The target is a putative peptidase from a viral metagenome, possibly one domain of the full protein.

Target sequence: MSLKREEFACKGKDCCGGQVILDSIFFAMLSRARVMADVPFVINSGYRCPKHNFKEGSTSLNHVSGRAADIKAEDNYTRGRILFGLYRTGFTRVGISKEKGFIHCDTMDEMESCWLY

Starting nanobody, numbered sequentially along the chain: EVQLVESGGGLVQAGGSLRLSCVASGITLSDYYNAWYRQPPGNERDWVATIALDQTAYADSVKGRFTVSRDNAKNTLYLQMNSLEPEDTATYYCWDNKAQIWGQGTLVTVSS

This is the structural model for those sequences.
Amino acid sequence: MSLKREEFACKGKDCCGGQVILDSIFFAMLSRARVMADVPFVINSGYRCPKHNFKEGSTSLNHVSGRAADIKAEDNYTRGRILFGLYRTGFTRVGISKEKGFIHCDTMDEMESCWLY
Amino acid sequence: EVQLVESGGGLVQAGGSLRLSCVASGITLSDYYNAWYRQPPGNERDWVATIALDQTAYADSVKGRFTVSRDNAKNTLYLQMNSLEPEDTATYYCWDNKAQIWGQGTLVTVSS
Repeated sequence: MSLKREEFACKGKDCCGGQVILDSIFFAMLSRARVMADVPFVINSGYRCPKHNFKEGSTSLNHVSGRAADIKAEDNYTRGRILFGLYRTGFTRVGISKEKGFIHCDTMDEMESCWLY
Repeated sequence: EVQLVESGGGLVQAGGSLRLSCVASGITLSDYYNAWYRQPPGNERDWVATIALDQTAYADSVKGRFTVSRDNAKNTLYLQMNSLEPEDTATYYCWDNKAQIWGQGTLVTVSS
């Protein structure tokens, strides 16, 4: 299960028609993280075009920059494996939503952080 | 002082072409995200095209007709607009994500 660029395409309707902007360093890091985690990475959200990002109510630009992804994480085991993979490959910015069942990661040039939604 | 200055707007007949420029000063245009937006008369500002990491994305309404590009040596963002339609009439703005600033805008009017 190697990650493919198409899995990060914008999922909005009436915006960009499913286009993708994806930073190559971010993609390489996330691909390595997936190998380390040894569980499937289901990409709930990757690139968001500005129109879709605005409709989602987000003022954050990490998904618009192609340097972020939300990974499905609905159980404790999967969450633990994903977090292990992310940190082992050098991710320093991670957000966790238990309620919505995902882990966010990005390579934005911002303060290192782990946050809860 | 940080500025973005758009130019190249004007009056053009439907089917025509224009090239817009956006020159940045006080900042270096980012590899992260630069974009063109447009505001049609009486409407809200709407996204047109993005360039980031030498990748591009376009709103459905302009895909195949518009091309965004960047010349880092000239610190300039471009929008090539071909096959213009009356619905493309708007004030066009450039946006820099890093500085979170807009340009002043350049008016494009497309006549039938």

All structures and outcomes here came from computational prediction, and none was confirmed by experiment.

## Trial 1: CDR2, position 53

L53->Q was predicted to stabilize the complex and became the current lead. The leucine had rested against target D23, whereas the glutamine only grazed it, and binder N97 lost its contact with target L61. A polar amide may be a better neighbour for a carboxylate than a hydrocarbon is, but no new contact accounted for the gain.

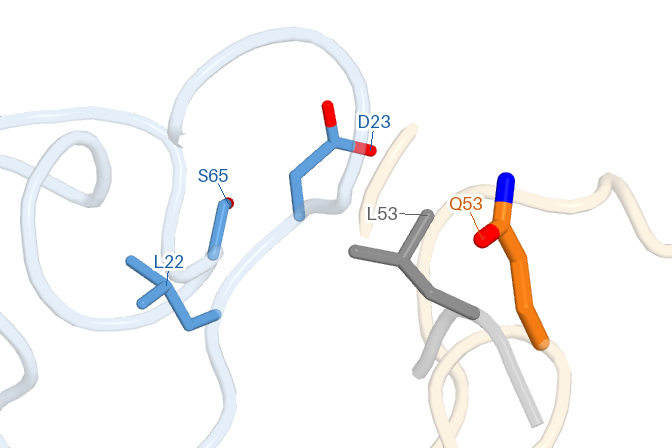
L53->Q near target L22, D23 and S65, with the old side chain gray, the new one orange and target residues blue. Dashes in these pictures mark polar contacts in a single prediction; a bond that most other predictions lack is treated as absent in the text.

## Trial 2: CDR1 and CDR3

Y33->F + N97->D ranked better, and both substitutions were carried forward. In the current lead, Y33 had touched target V64 and S65, while phenylalanine kept only the nonpolar contact with V64. N97 had hydrogen-bonded to S65, and aspartate gave that up to sit at the fringe of target L61 and R67. Meanwhile, binder Q53 gained a hydrogen bond to target D23. Neither substitution could be credited separately.

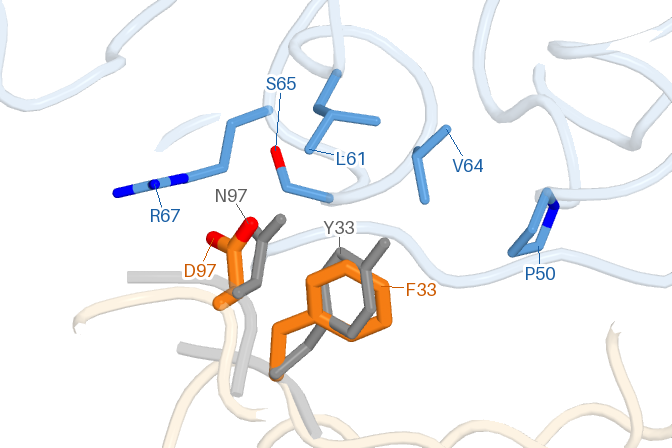
Y33->F + N97->D with target L61, V64, S65 and R67.

## Trial 3: CDR2, position 50

T50->H left the ranking about the same and was not kept. Threonine had contacted target I21. The larger imidazole also reached target P50 and Y47, hydrogen-bonding to the latter, while binder F33 picked up target L61. The cost of burying a polar ring may have offset these extra contacts.

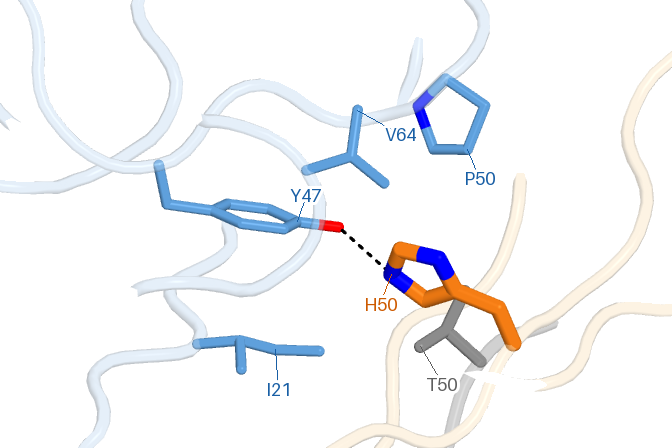
T50->H beside target I21, Y47 and P50.

## Trial 4: CDR1, position 33

With F33->H, the modelled interaction was essentially unchanged, so phenylalanine stayed. Histidine left target V64 to lie against S65 and hydrogen-bond to its backbone. This looked like an even trade of a hydrophobic contact for a polar one, with a flat ring present in both cases.

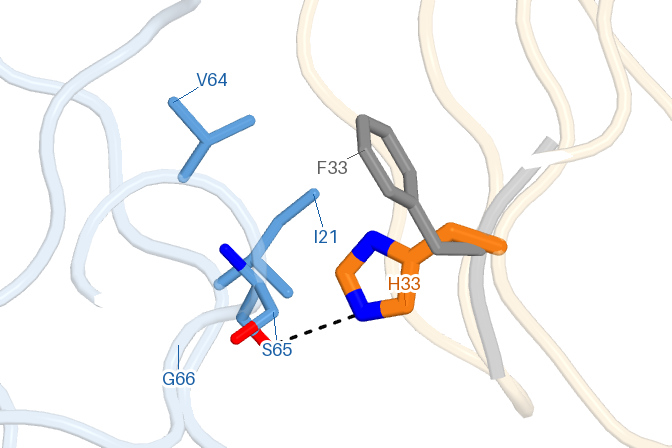
F33->H next to target V64 and S65.

## Trial 5: CDR2, positions 53 and 57

Q53->K + A57->P ranked far worse than the current lead. Q53 had hydrogen-bonded to target D23, and A57 had nestled against target Q19 and I21, but the variant could not be docked reliably. Lysine could in principle pair with D23, while proline removes a backbone NH and may have distorted this stretch of the binder. The trial did not separate their effects.

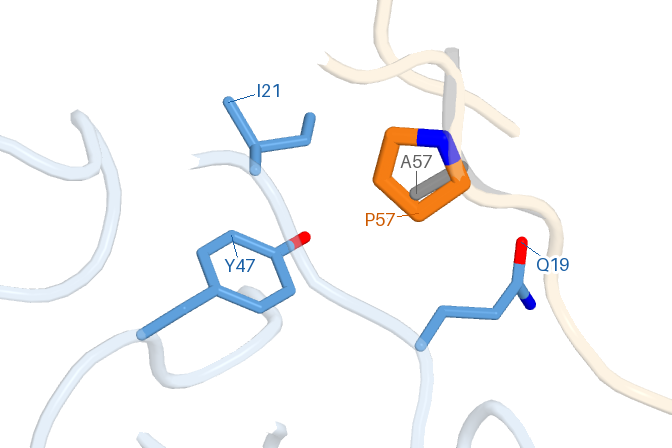
A57->P near target Q19, I21 and Y47, with the variant overlaid on the earlier design's pose.

## Trial 6: CDR1, position 32

Y32->D was predicted to destabilize the complex severely. The tyrosine had lain against target R67, and the aspartate made no consistent contact with the target. Although its charge complements arginine, it was probably too short to replace a ring, which offers the arginine a broad surface to lean on.

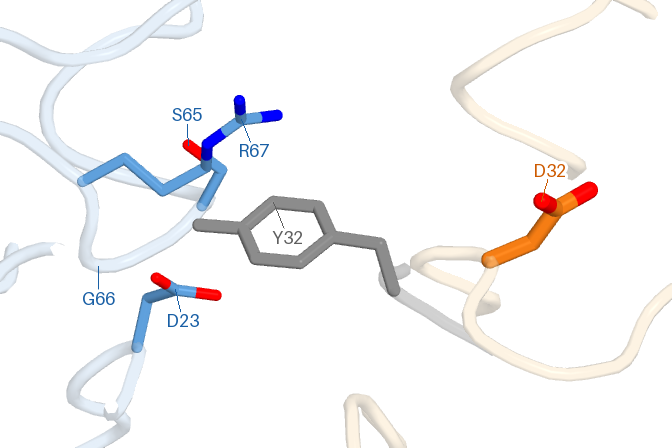
Y32->D with target S65, G66 and R67.

## Trial 7: CDR2, position 55

The modelled interaction became much weaker with Q55->V. Glutamine had hydrogen-bonded to target R5 and to the backbone of target L22, while also resting on I21. A valine side chain can form neither bond, which may be why the variant had no well-defined binding mode.

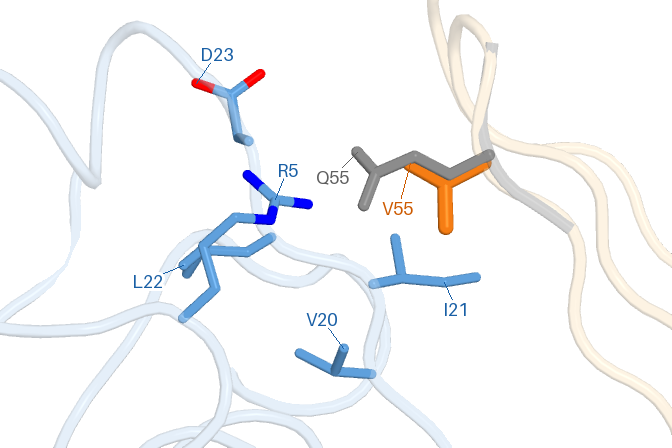
Q55->V among target R5, I21 and L22, with the variant superposed on the earlier design's pose.

## Trial 8: CDR2 and CDR3

A57->Y + D97->F ranked far below the current lead. A57 had fitted against target Q19 and I21, and D97 had only skimmed target L61 and R67. With aromatic rings at both positions, the binder's placement became uncertain. Crowding at the closely apposed position 57 was plausible, though the phenylalanine could also have contributed.

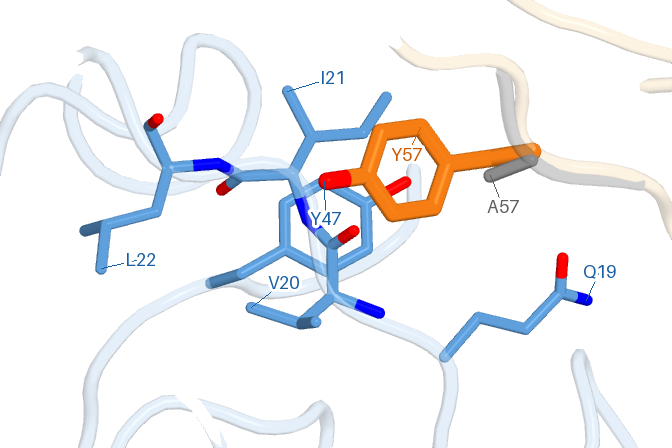
A57->Y near target Q19, I21 and Y47, with the variant placed on the earlier design's pose.

## Trial 9: CDR1 and CDR2

Y32->I + A57->E was predicted to destabilize the complex greatly. No dependable structure emerged to show the new contacts. Isoleucine removed the ring that had met target R67, and glutamate put length and charge where a methyl group had met target Q19 and I21. Either could have been enough.

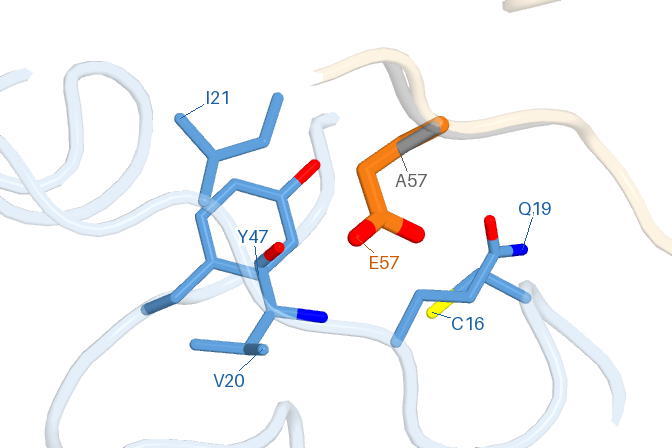
A57->E beside target Q19, I21 and Y47, with the variant overlaid on the earlier design's pose.

## Trial 10: CDR3, position 97

D97->S made the modelled interaction stronger and gave the new current lead. Aspartate had brushed target L61 and R67, and serine brushed only L61. The gains appeared elsewhere: binder Y32 reached target M108, A57 reached target Y47, and binder Q100 settled against L61. A small, neutral residue may have let the surfaces close more snugly, and the aspartate seemed to have gained little from having R67 nearby.

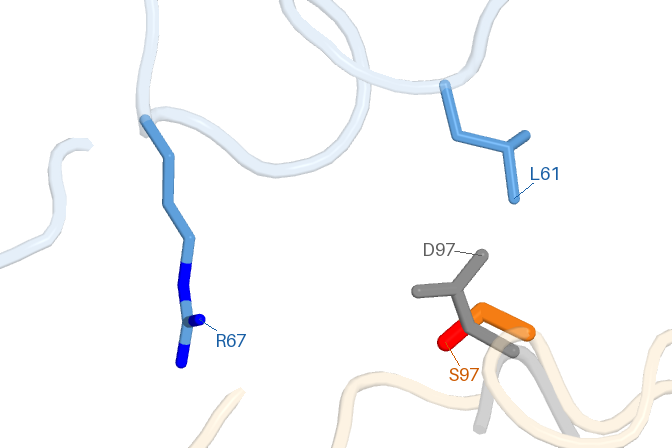
D97->S near target L61 and R67.

## Trial 11: CDR2, position 58

Y58->E ranked much worse, and the prediction no longer settled on a clear complex. Y58 had hydrogen-bonded to target Q19 through its own backbone, which glutamate could do equally well, so that contact did not explain the loss. The ring may have helped hold this part of the binder in shape.

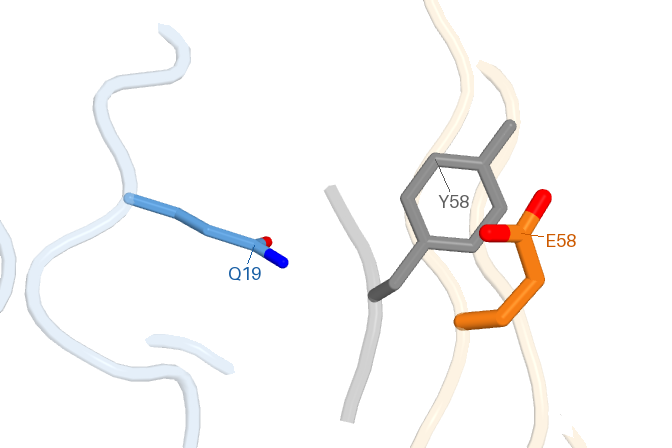
Y58->E alongside target Q19.

## Trial 12: CDR2, position 55

Q55->F weakened the modelled interaction sharply, leaving the binder without a trustworthy placement. A phenyl ring could in principle cover target I21 or face R5, but it cannot reproduce the glutamine's hydrogen bonds to R5 and the L22 backbone. Its bulk may have added to the problem.

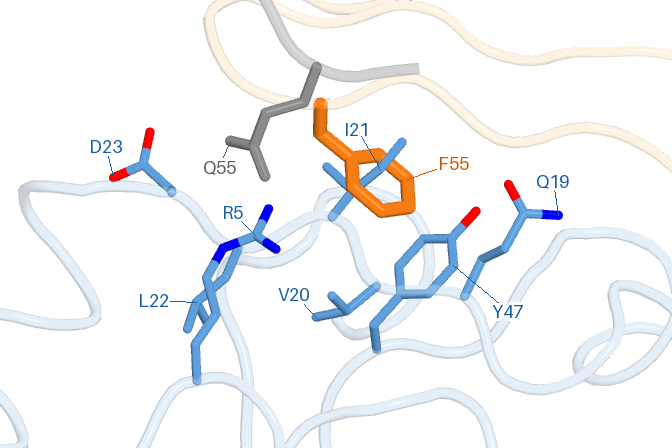
Q55->F among target R5, I21 and L22, with the variant superposed on the earlier design's pose.

## Trial 13: CDR2, position 55

A large predicted destabilization followed Q55->A, and the docking was again unreliable. Alanine removed the amide that had linked target R5 and L22, along with much of the surface available to I21. Since so small a residue is unlikely to clash, the result pointed to the loss of glutamine's own interactions.

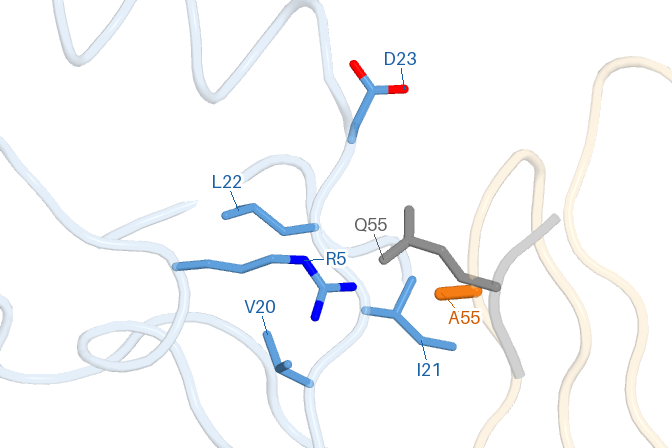
Q55->A near target R5, I21 and L22, with the variant placed on the earlier design's pose.

## Trial 14: CDR2, position 57

A57->V ranked far worse and yielded no convincing complex. In the current lead, the alanine methyl sat against target Q19, I21 and Y47. Valine kept the nonpolar character but added a branch next to the backbone, suggesting that this site had very little spare room.

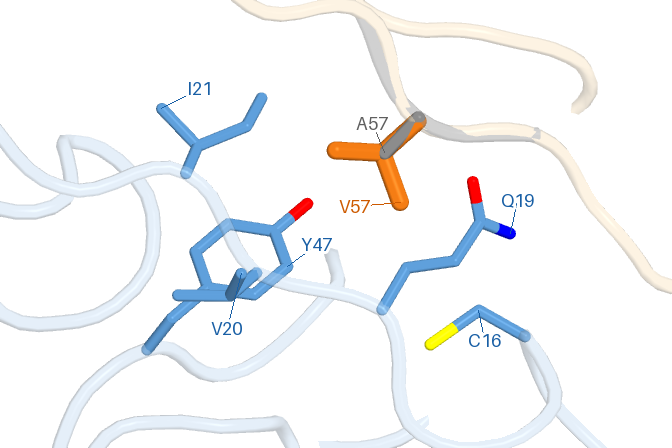
A57->V against target Q19, I21 and Y47, with the variant overlaid on the earlier design's pose.

## Trial 15: CDR1, position 33

With F33->E, the modelled interaction became far weaker. The phenyl ring had covered target V64 and S65 in the current lead, while the glutamate variant could not be positioned with confidence. Histidine had been tolerated here, so the likely trouble was the negative charge beside a hydrophobic residue, the missing ring, or both.

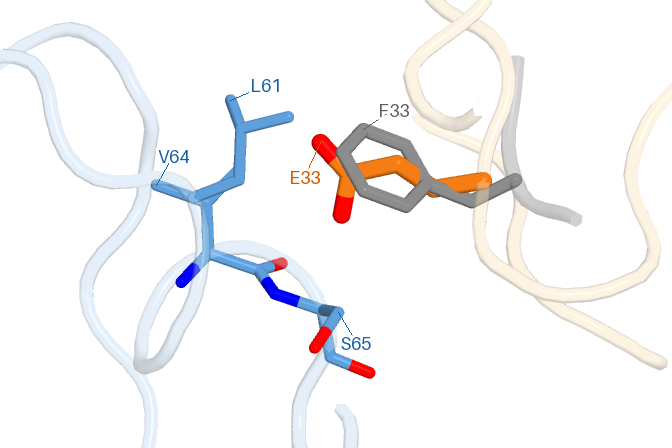
F33->E with target L61, V64 and S65.

## Trial 16: CDR2, positions 57 and 59

A57->T + A59->R was predicted to destabilize the complex substantially. Threonine kept alanine's contacts with target Q19, I21 and Y47 and added a hydrogen bond to Y47. A59 had only grazed target C15, whereas arginine brought a positive charge close to target K51.

Binder W47 gained a contact with K51, but F33 lost target S65, binder D60 lost its side contact with C15, and binder K63 lost its hydrogen bond to the target C16 backbone. Charge repulsion may have disturbed this region, although a cost from the branched threonine could not be excluded.

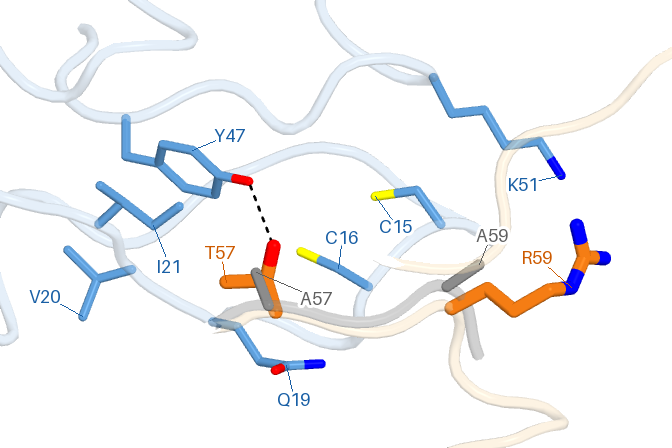
A57->T + A59->R with target C15, Q19, I21, Y47 and K51.

## Trial 17: CDR2, position 55

Q55->L ranked far below the current lead, with no secure binding geometry. Leucine is close to glutamine in size and should suit target I21, but offers nothing polar to R5 or the L22 backbone. Together with valine, phenylalanine and alanine, it suggested that hydrogen bonding mattered more here than filling the space.

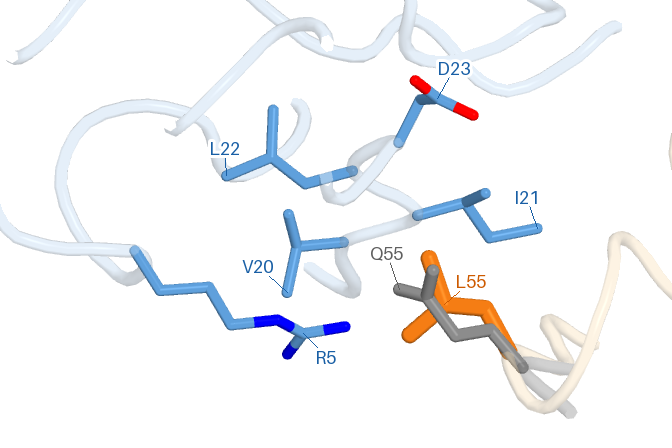
Q55->L among target R5, I21 and L22, with the variant superposed on the earlier design's pose.

## Trial 18: CDR1, position 32

Y32->F made little difference to the modelled interaction, and tyrosine was retained. Phenylalanine still lay against target R67 but no longer reached M108. Set beside the aspartate result, this implied that the aromatic ring did the work and the hydroxyl was dispensable.

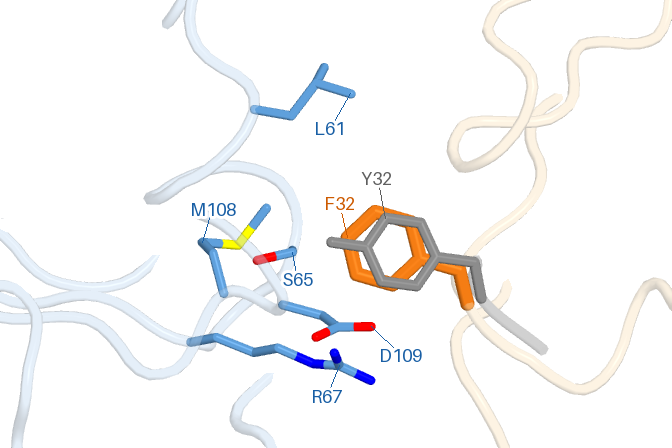
Y32->F beside target R67 and M108.

## Trial 19: CDR2, position 57

A57->M was predicted to destabilize the complex strongly and gave no reliable model of the interface. Methionine is flexible and unbranched, yet it could not stand in for alanine against target Q19, I21 and Y47. As with valine, the simplest inference was a lack of room.

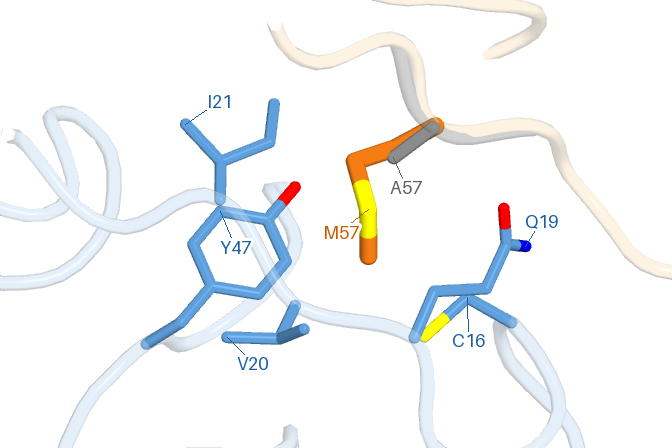
A57->M near target Q19, I21 and Y47, with the variant placed on the earlier design's pose.

## What the predictions favored

The best design overall came from trial 10 and carried Y33->F + L53->Q + N97->S relative to the start. It ranked far better than the starting nanobody, and its interface was predicted with confidence.

Final sequence: EVQLVESGGGLVQAGGSLRLSCVASGITLSDYFNAWYRQPPGNERDWVATIAQDQTAYADSVKGRFTVSRDNAKNTLYLQMNSLEPEDTATYYCWDSKAQIWGQGTLVTVSS

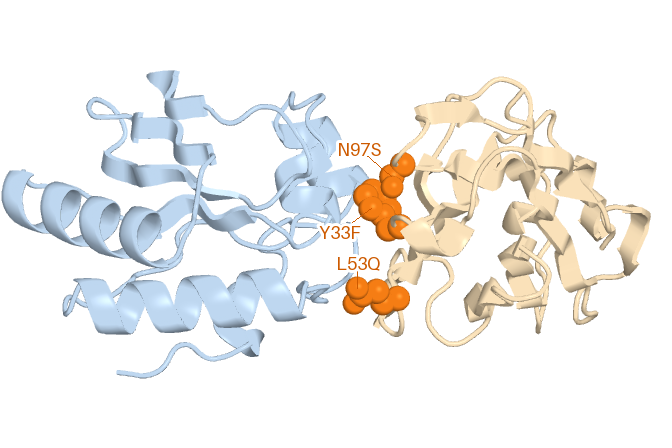
The whole final complex, with the target pale blue, the binder pale orange and the side chains that differ from the start as orange spheres.

The predictions favored a precise fit of CDR2 against the target loop around Q19 to L22. Binder position 55 needed glutamine, whose amide bridged target R5 and the L22 backbone, and every nonpolar replacement ranked far worse. Position 57 did best as alanine against target Q19, I21 and Y47, and tyrosine was preferred to glutamate at 58.

In CDR1, the predictions favored rings: tyrosine or phenylalanine at 32 against target R67, and phenylalanine or histidine at 33 by target V64 and S65. At the edges, glutamine at 53 and a small, neutral serine at 97 ranked best, the latter with binder W95 and Q100 meeting target L61. The framework also contributed, though it was never varied, with binder W47 on target C16, C49 and P50, and binder D60 and K63 hydrogen-bonding to the target backbone from C15 to G17.

On these predictions, a designer should avoid acidic residues at 32, 33 and 58, loss of the amide at 55, added bulk at 57 and, less certainly, a positive charge at 59 near target K51.